Mutational analysis of an antibody Fv designed against a GNAT domain

The target was an acetyltransferase (GNAT) domain-containing protein from Prosthecobacter debontii.

Target sequence: MEALECLLEYGFDTLGLHRVIAITSDQNHAAASLFRRLGFRQEAHHIEHRWYKSSWESEFVFALLKREWELRSQKEA

Starting Fv: VH: QVQLQESGPGLVKPSETLSLTCTVSGGSVSNYDWSWIRQPPGKGLEWIGYILADVLSVYNPSLKSRVTISVDTAKNQFSLNLNSVTAADTAVYYCARENYREIPGGYFAFVLDVWGQGTPVTVSS VL: DIVMTQSPLSLPVTPGEPASMSCRSSQSLRISGGYSTLDWYLQKPGQSPQLLIYLASERFSGVSDRFSGSGSGTNFTLKISRVEAEDVGVYYCMQKDFKSKTFGPGTKVDIK

Modelled complex:
Amino acid sequence: MEALECLLEYGFDTLGLHRVIAITSDQNHAAASLFRRLGFRQEAHHIEHRWYKSSWESEFVFALLKREWELRSQKEA
Amino acid sequence: QVQLQESGPGLVKPSETLSLTCTVSGGSVSNYDWSWIRQPPGKGLEWIGYILADVLSVYNPSLKSRVTISVDTAKNQFSLNLNSVTAADTAVYYCARENYREIPGGYFAFVLDVWGQGTPVTVSS
Amino acid sequence: DIVMTQSPLSLPVTPGEPASMSCRSSQSLRISGGYSTLDWYLQKPGQSPQLLIYLASERFSGVSDRFSGSGSGTNFTLKISRVEAEDVGVYYCMQKDFKSKTFGPGTKVDIK
């Protein structure tokens, strides 16, 4: 959790990224839950998109914009 | 339909570890996130922490040094351990499912949508 | 730390009449999309808490339309349009983010 926050802070605040994406298997509940809690929007669900370990896997695509990150990280005192 | 049942000893001695288990039925413990909440006698609710499926735990900062939440996928259970208890830890302990709702714009909201019945724990000599 | 306050702490009500209670947070709970991360729970006597409203104004499935939530940022209101005897209990607001959840102290609703 804290490591991902640091990476997002570095990417948005230091590198000046506009947008970050995360792609995960739709079977990886913990990863999906983490991105949802951090405020990522789900932009796609790619059904049976990837051949992996003898089966077709579906994937979620999550995205977070700099302005969305800044709103969550800028709590008024 | 998911149902939750807390279990564990109702009496714990000071300085010992409080151990509680929540048994999940009607669903897999690996498919949802899980929370523990407590309520001291005559007082309000206090969130203890949650675990993301069986992987990552997040704890209330006031309890973080003493609390562990874990999952046993084989028994379809998740558990609470609270070390070094005092009388201040006397409370009813609830387990709850934390699940998400989809909202417009592709966002999500996590809510405590299913609760166990609660199990009272007294810390006393 | 986010501090949650509720008023009144005790709210005597008459069946059939409206009721209103407030919740306030020490920091803005606003997020993208125009939502605020504030939920309302009811704990009826002798029962576990149950979810009523999430994101300040979204009624949870199966919750009577007599309940409505409003507010944004730091000030929130829960209203009951016509109180029924089954509405007795303690109403908690809760702020949430990915790091923490904080309940308010509760508003105890009782029949006069």

The site centered on a target helix bearing His29, Ser33, Arg36 and Arg37, flanked by Met1, Glu5, the strand residues Arg41 and Gln42, and Glu68. Numbering ran sequentially along each chain, not by an antibody convention. All structures and binding outcomes below were computed, and none was measured.

Variant 1 combined heavy-chain N31R with light-chain F98I. Asn31 had made a backbone hydrogen bond to target His29, and Phe98 had packed against Met1, Glu5, Arg37 and Leu38. When these were introduced, the predicted complex was tighter, and both were carried forward. Arg31 packed against His29, while Ile98 kept its predecessor's partners except Glu5. The smaller hydrophobic side chain may have fitted better, but neither mutation was isolated.

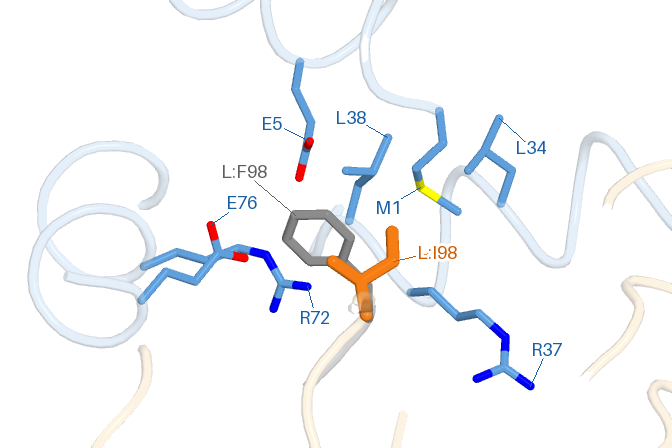
Light-chain F98I near target Met1, Glu5, Arg37 and Leu38, with the old side chain gray, the new one orange and target residues blue. Only one of the repeated predictions is pictured each time, with dashes for its possible hydrogen bonds; the text goes by what most predictions agree on, which may be fewer bonds.

Variant 2 carried heavy-chain D33E and F110Q with light-chain I98S. Asp33 had hydrogen-bonded to target Ser33 and formed a salt bridge with Arg37, Phe110 had covered Ser33, Arg36 and Arg37, and Ile98 had touched Met1, Arg37 and Leu38. Modeling suggested that the binder lost much of its affinity. No reliable placement emerged, perhaps because polar groups had replaced the hydrophobic cover around Arg37.

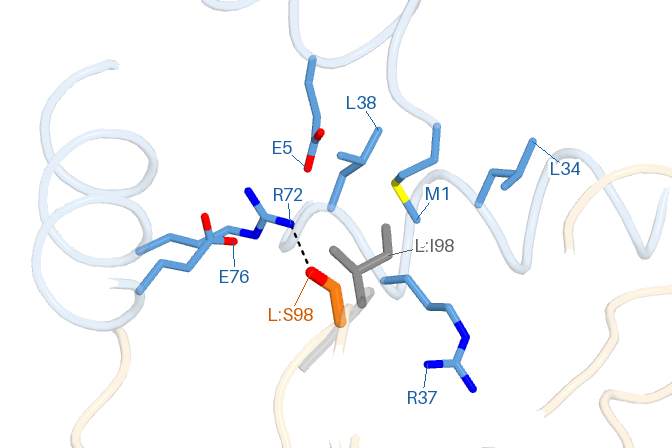
Light-chain I98S near target Met1, Arg37 and Leu38.

Variant 3 joined heavy-chain L52K to light-chain D97M and I98N. Leu52 had contacted target Leu34 and Arg37, Ile98 had lain against Met1, Arg37 and Leu38, and Asp97 had lacked a steady partner. Following these mutations, predicted binding was greatly reduced. The binding mode was uncertain; lost hydrophobic packing and a lysine near Arg37 were plausible causes.

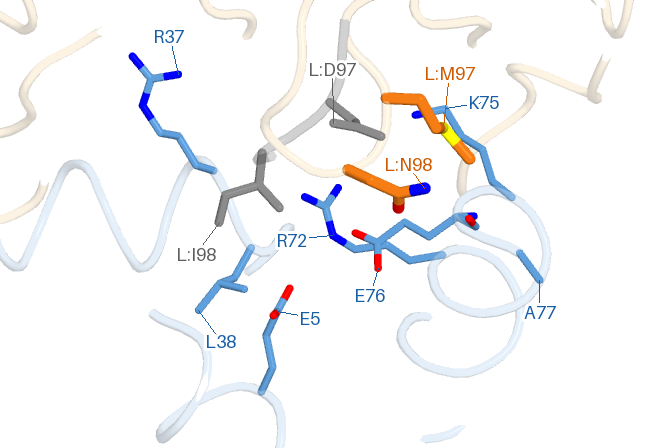
Light-chain I98N and D97M, overlaid on the earlier design's pose, near target Arg37, Leu38 and Glu76.

Variant 4 introduced heavy-chain F110Y, where the ring had rested on target Ser33, Arg36 and Arg37. The takeaway was that predicted binding improved, making this the running best. Tyr110 kept that packing and hydrogen-bonded to Ser33 and Arg36, suggesting that its hydroxyl found polar partners without displacing the ring.

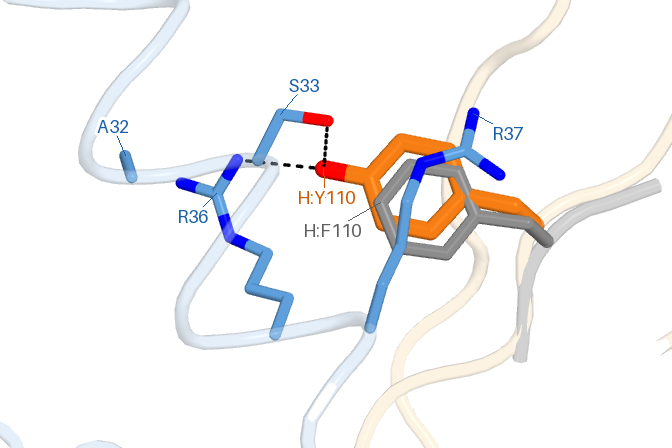
Heavy-chain F110Y beside target Ser33, Arg36 and Arg37.

Variant 5 comprised heavy-chain E98Y, G105Y and Y110W. Glu98 had formed a salt bridge with target Arg37, Gly105 had grazed Arg41, and Tyr110 had bonded to Ser33 and Arg36. When these were applied, contact with the target was expected to weaken sharply. The complex could not be modeled confidently, possibly owing to added bulk and the removal of a countercharge for Arg37.

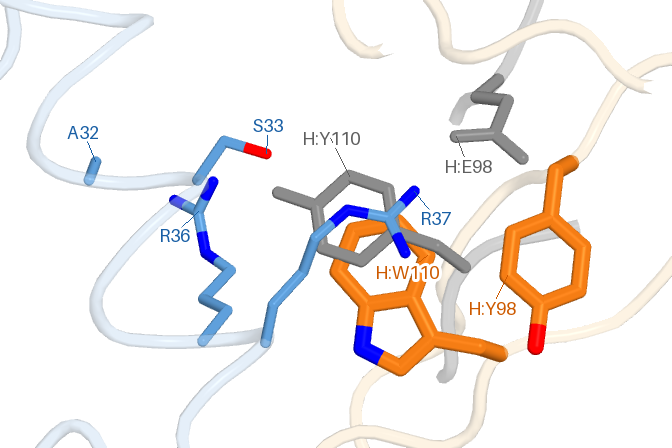
Heavy-chain Y110W and E98Y near target Ser33, Arg36 and Arg37.

Variant 6 combined heavy-chain R31T and Y100F with light-chain S28R. Arg31 had packed on target His29 and Tyr100 on Arg36, while Ser28 had brushed Glu76 and Ala77. Relative to the running best, the predicted interaction was about as strong, and the mutations were not kept. Thr31 only grazed His29, Arg28 packed against Glu76, and Phe100 still met Arg36. The hydroxyl of Tyr100 appeared dispensable, although gains and losses may have canceled.

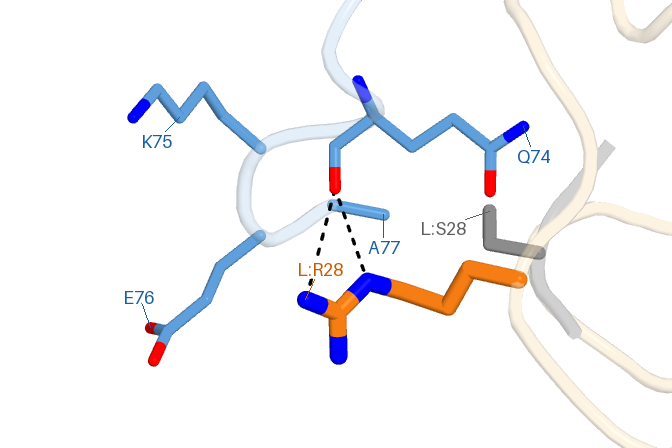
Light-chain S28R near target Glu76 and Ala77.

Variant 7 carried heavy-chain Y50R, L56M and E98S. Tyr50 had packed against target Arg37, Leu56 had touched Met1, and Glu98 had paired with Arg37. With these introduced, the predicted complex was far weaker. No dependable pose was found. Adding a positive charge while removing a negative one probably made the surroundings of Arg37 repulsive.

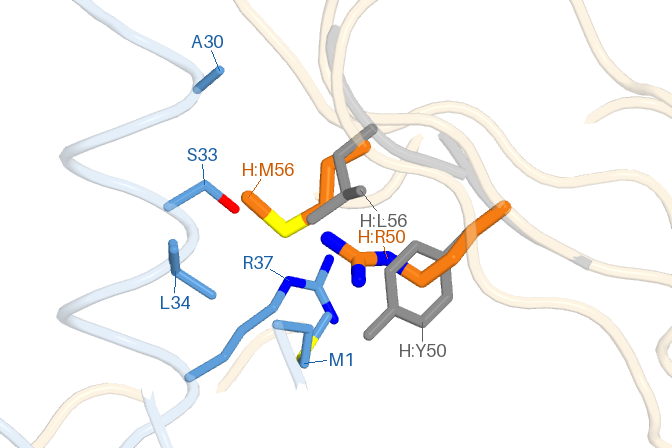
Heavy-chain L56M and Y50R, overlaid on the earlier design's pose, near target Met1 and Arg37.

Variant 8 comprised heavy-chain S30Q, G106D and Y110H. Ser30 had grazed target His29, Gly106 had hydrogen-bonded backbone to backbone with Gln42, and Tyr110 had bonded to Ser33 and Arg36. Modeling suggested that the binder lost affinity. Gln30 remained peripheral, Asp106 packed on Arg41 without the backbone bond, and His110 touched Arg36 and Arg37 without hydrogen bonding. Glycine's flexibility and tyrosine's reach may both have mattered.

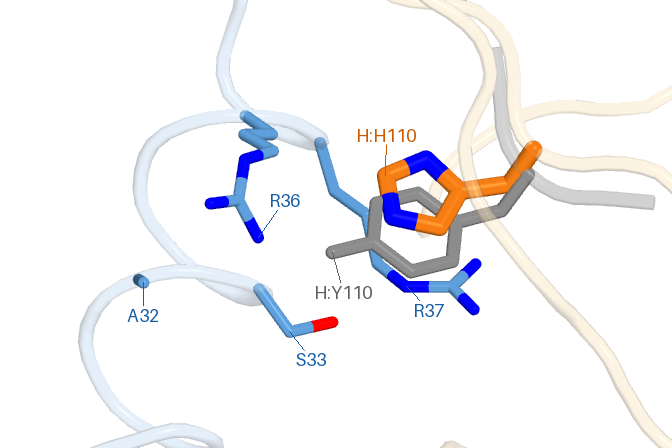
Heavy-chain Y110H beside target Ser33, Arg36 and Arg37.

Variant 9 introduced heavy-chain S57T at a position without steady target contact. Following this mutation, predicted binding was essentially unaltered, and it was not adopted. Thr57 also stayed clear of the target, which likely explained the tolerance.

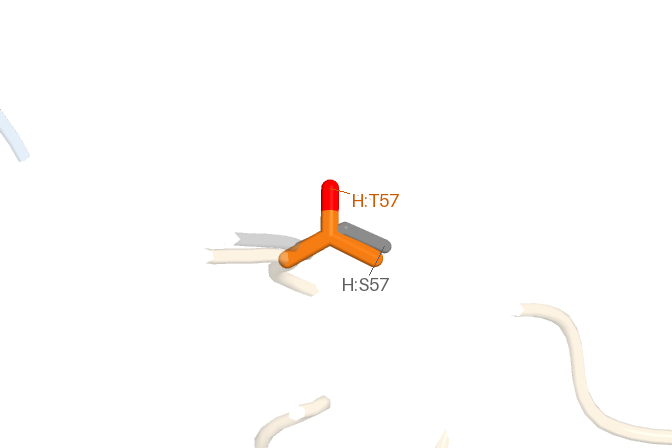
Heavy-chain S57T, with no target residue close enough to be drawn.

Variant 10 paired heavy-chain Y107Q and Y110K. Tyr107 had packed on target Arg41 and hydrogen-bonded to Glu68, while Tyr110 had covered Ser33, Arg36 and Arg37. Here the upshot was that predicted binding deteriorated badly. The Fv's position was unresolved, plausibly because aromatic packing was gone and Lys110 would face arginines.

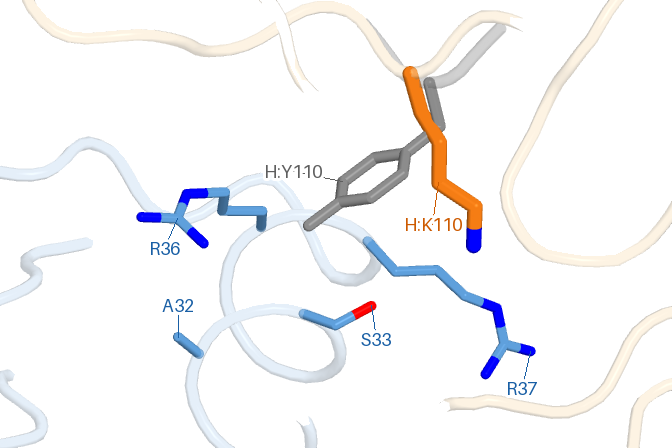
Heavy-chain Y110K near target Ser33, Arg36 and Arg37.

Variant 11 combined heavy-chain V58S with light-chain I31N and K101Q. Val58 had packed on target Met1, Ile31 had lacked a steady partner, and Lys101 had sat near the like-charged Arg37. When these were applied, contact with the target was expected to strengthen, and this became the running best. Ser58 only grazed Met1, Asn31 brushed Leu71 and Arg72, and Gln101 lightly touched Arg37. Light-chain Ser32 gained a hydrogen bond to the backbone of target Gly39. Relief of charge repulsion and a resettled light-chain loop may both have contributed.

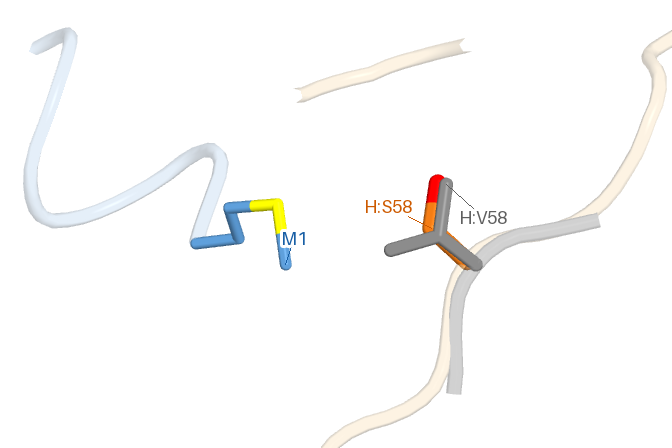
Heavy-chain V58S near target Met1.

Variant 12 paired heavy-chain R31Q and Y110W. Arg31 had packed against target His29, and Tyr110 had bonded to Ser33 and Arg36. Relative to the running best, the predicted interaction was weaker. Gln31 scarcely reached His29, and Trp110 packed only on Arg37. Heavy-chain Tyr100 gained hydrogen bonds to Ser33 and Arg37, apparently without making up for these losses.

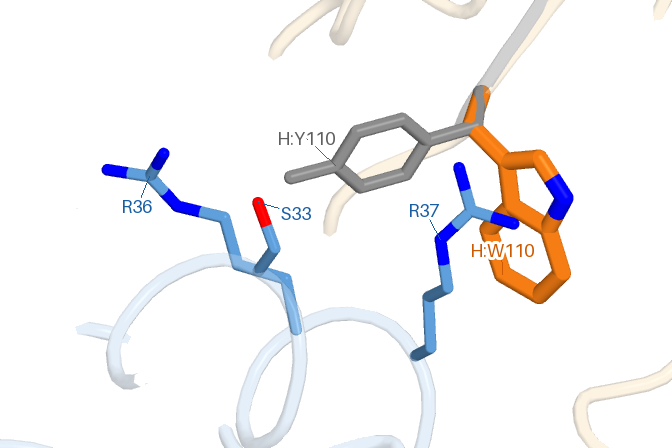
Heavy-chain Y110W beside target Ser33, Arg36 and Arg37.

Variant 13 carried heavy-chain Y110F with light-chain I98F and K99S. Tyr110 had bonded to target Ser33 and Arg36, Ile98 had touched Met1, Arg37 and Leu38, and Lys99 had formed a salt bridge with Glu5. With these introduced, the predicted complex was much weaker. Phe110 lost the hydrogen bonds and Ser99 had no steady partner. Phe98 additionally reached Glu5 and Leu34, but wider packing seemingly could not replace the polar interactions.

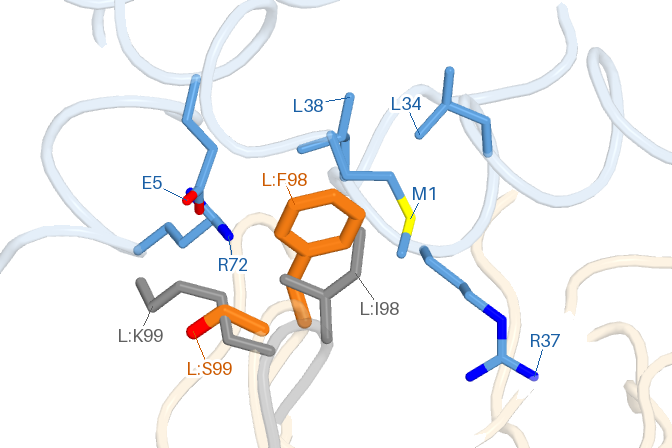
Light-chain I98F and K99S near target Met1, Glu5, Leu34, Arg37 and Leu38.

Variant 14 introduced heavy-chain F108E, where the ring had packed on target Arg36 and Gln42. Modeling suggested a large loss of affinity. Glu108 touched Arg36 but formed no salt bridge and no longer packed on Gln42. This spot apparently needed a broad nonpolar surface more than a complementary charge.

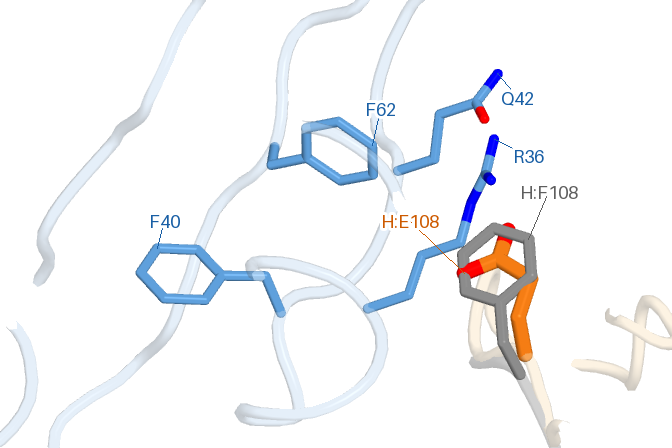
Heavy-chain F108E near target Arg36, Phe40, Gln42 and Phe62.

Variant 15 was the light-chain reversion N31I, at a residue that had brushed target Leu71 and Arg72. Following this mutation, predicted binding was reduced. Ile31 made similarly faint contacts, but neighboring Ser32 lost its hydrogen bond to target Gly39. Asn31 therefore seemed to help indirectly, by positioning the loop.

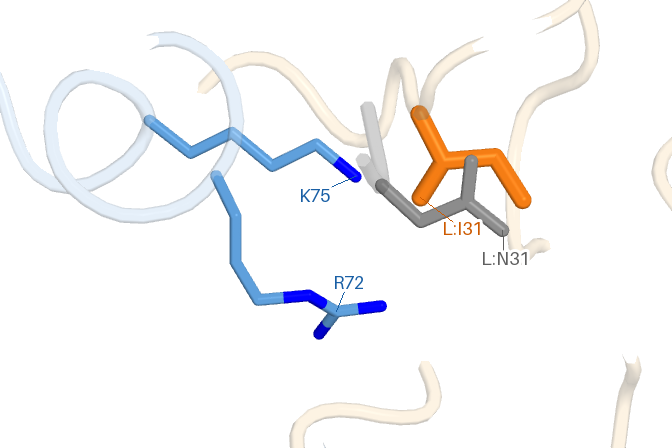
Light-chain N31I near target Arg72 and Lys75.

Variant 16 combined heavy-chain Y100S and G105D with light-chain S32Q. Tyr100 had packed on target Arg36, Gly105 had grazed Arg41, and Ser32 had bonded to the Gly39 backbone. The result was that predicted binding deteriorated sharply. Ser100 scarcely reached Arg36, Asp105 still only grazed Arg41, and Gln32 bonded instead to the Leu38 backbone. Losing the ring and shifting the light-chain anchor may both have been costly.

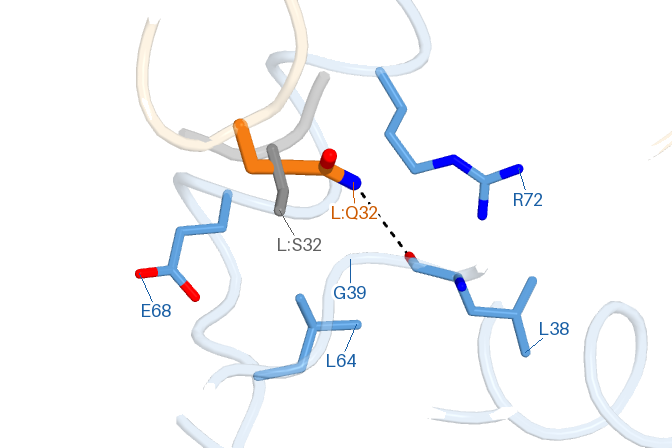
Light-chain S32Q near target Leu38, Gly39, Glu68 and Arg72.

The best design overall was variant 11, carrying heavy-chain N31R, V58S and F110Y and light-chain I31N, F98I and K101Q. It was predicted to bind far better than the starting Fv, with moderate confidence in the modeled interface.

Final Fv: VH: QVQLQESGPGLVKPSETLSLTCTVSGGSVSRYDWSWIRQPPGKGLEWIGYILADVLSSYNPSLKSRVTISVDTAKNQFSLNLNSVTAADTAVYYCARENYREIPGGYFAYVLDVWGQGTPVTVSS VL: DIVMTQSPLSLPVTPGEPASMSCRSSQSLRNSGGYSTLDWYLQKPGQSPQLLIYLASERFSGVSDRFSGSGSGTNFTLKISRVEAEDVGVYYCMQKDIKSQTFGPGTKVDIK

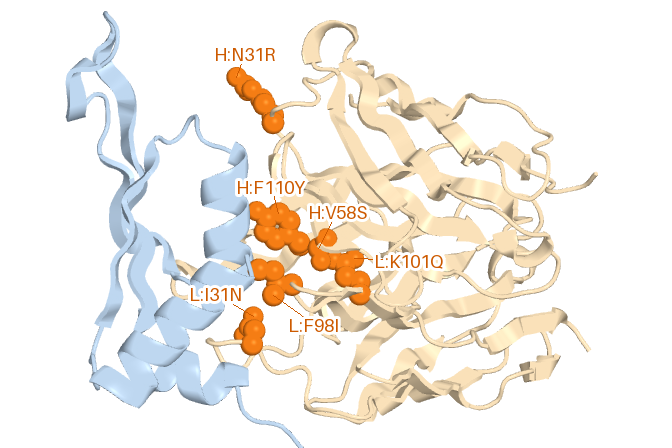
The final complex, with the target pale blue, the binder pale orange and side chains that differ from the start shown as orange spheres.

The predictions favored surrounding target Arg36 and Arg37 with aromatic rings and well-placed acids. On the heavy chain, the clearest preferences were Tyr110, which both packed and hydrogen-bonded, and Phe108. Variants with several mutations gave less direct support to acidic Asp33 and Glu98, hydrophobic Leu52, rings at 50, 100 and 107, and Gly106 against the target strand. On the light chain, the predictions favored Asn31 and, less directly, small polar Ser32 against target Gly39, hydrophobic Ile98 beside Met1 and Leu38, Lys99 opposite Glu5, and a neutral residue at 101. They disfavored new positive charge near Arg37, polar replacements for the packing residues, and alternatives to tyrosine at heavy-chain position 110.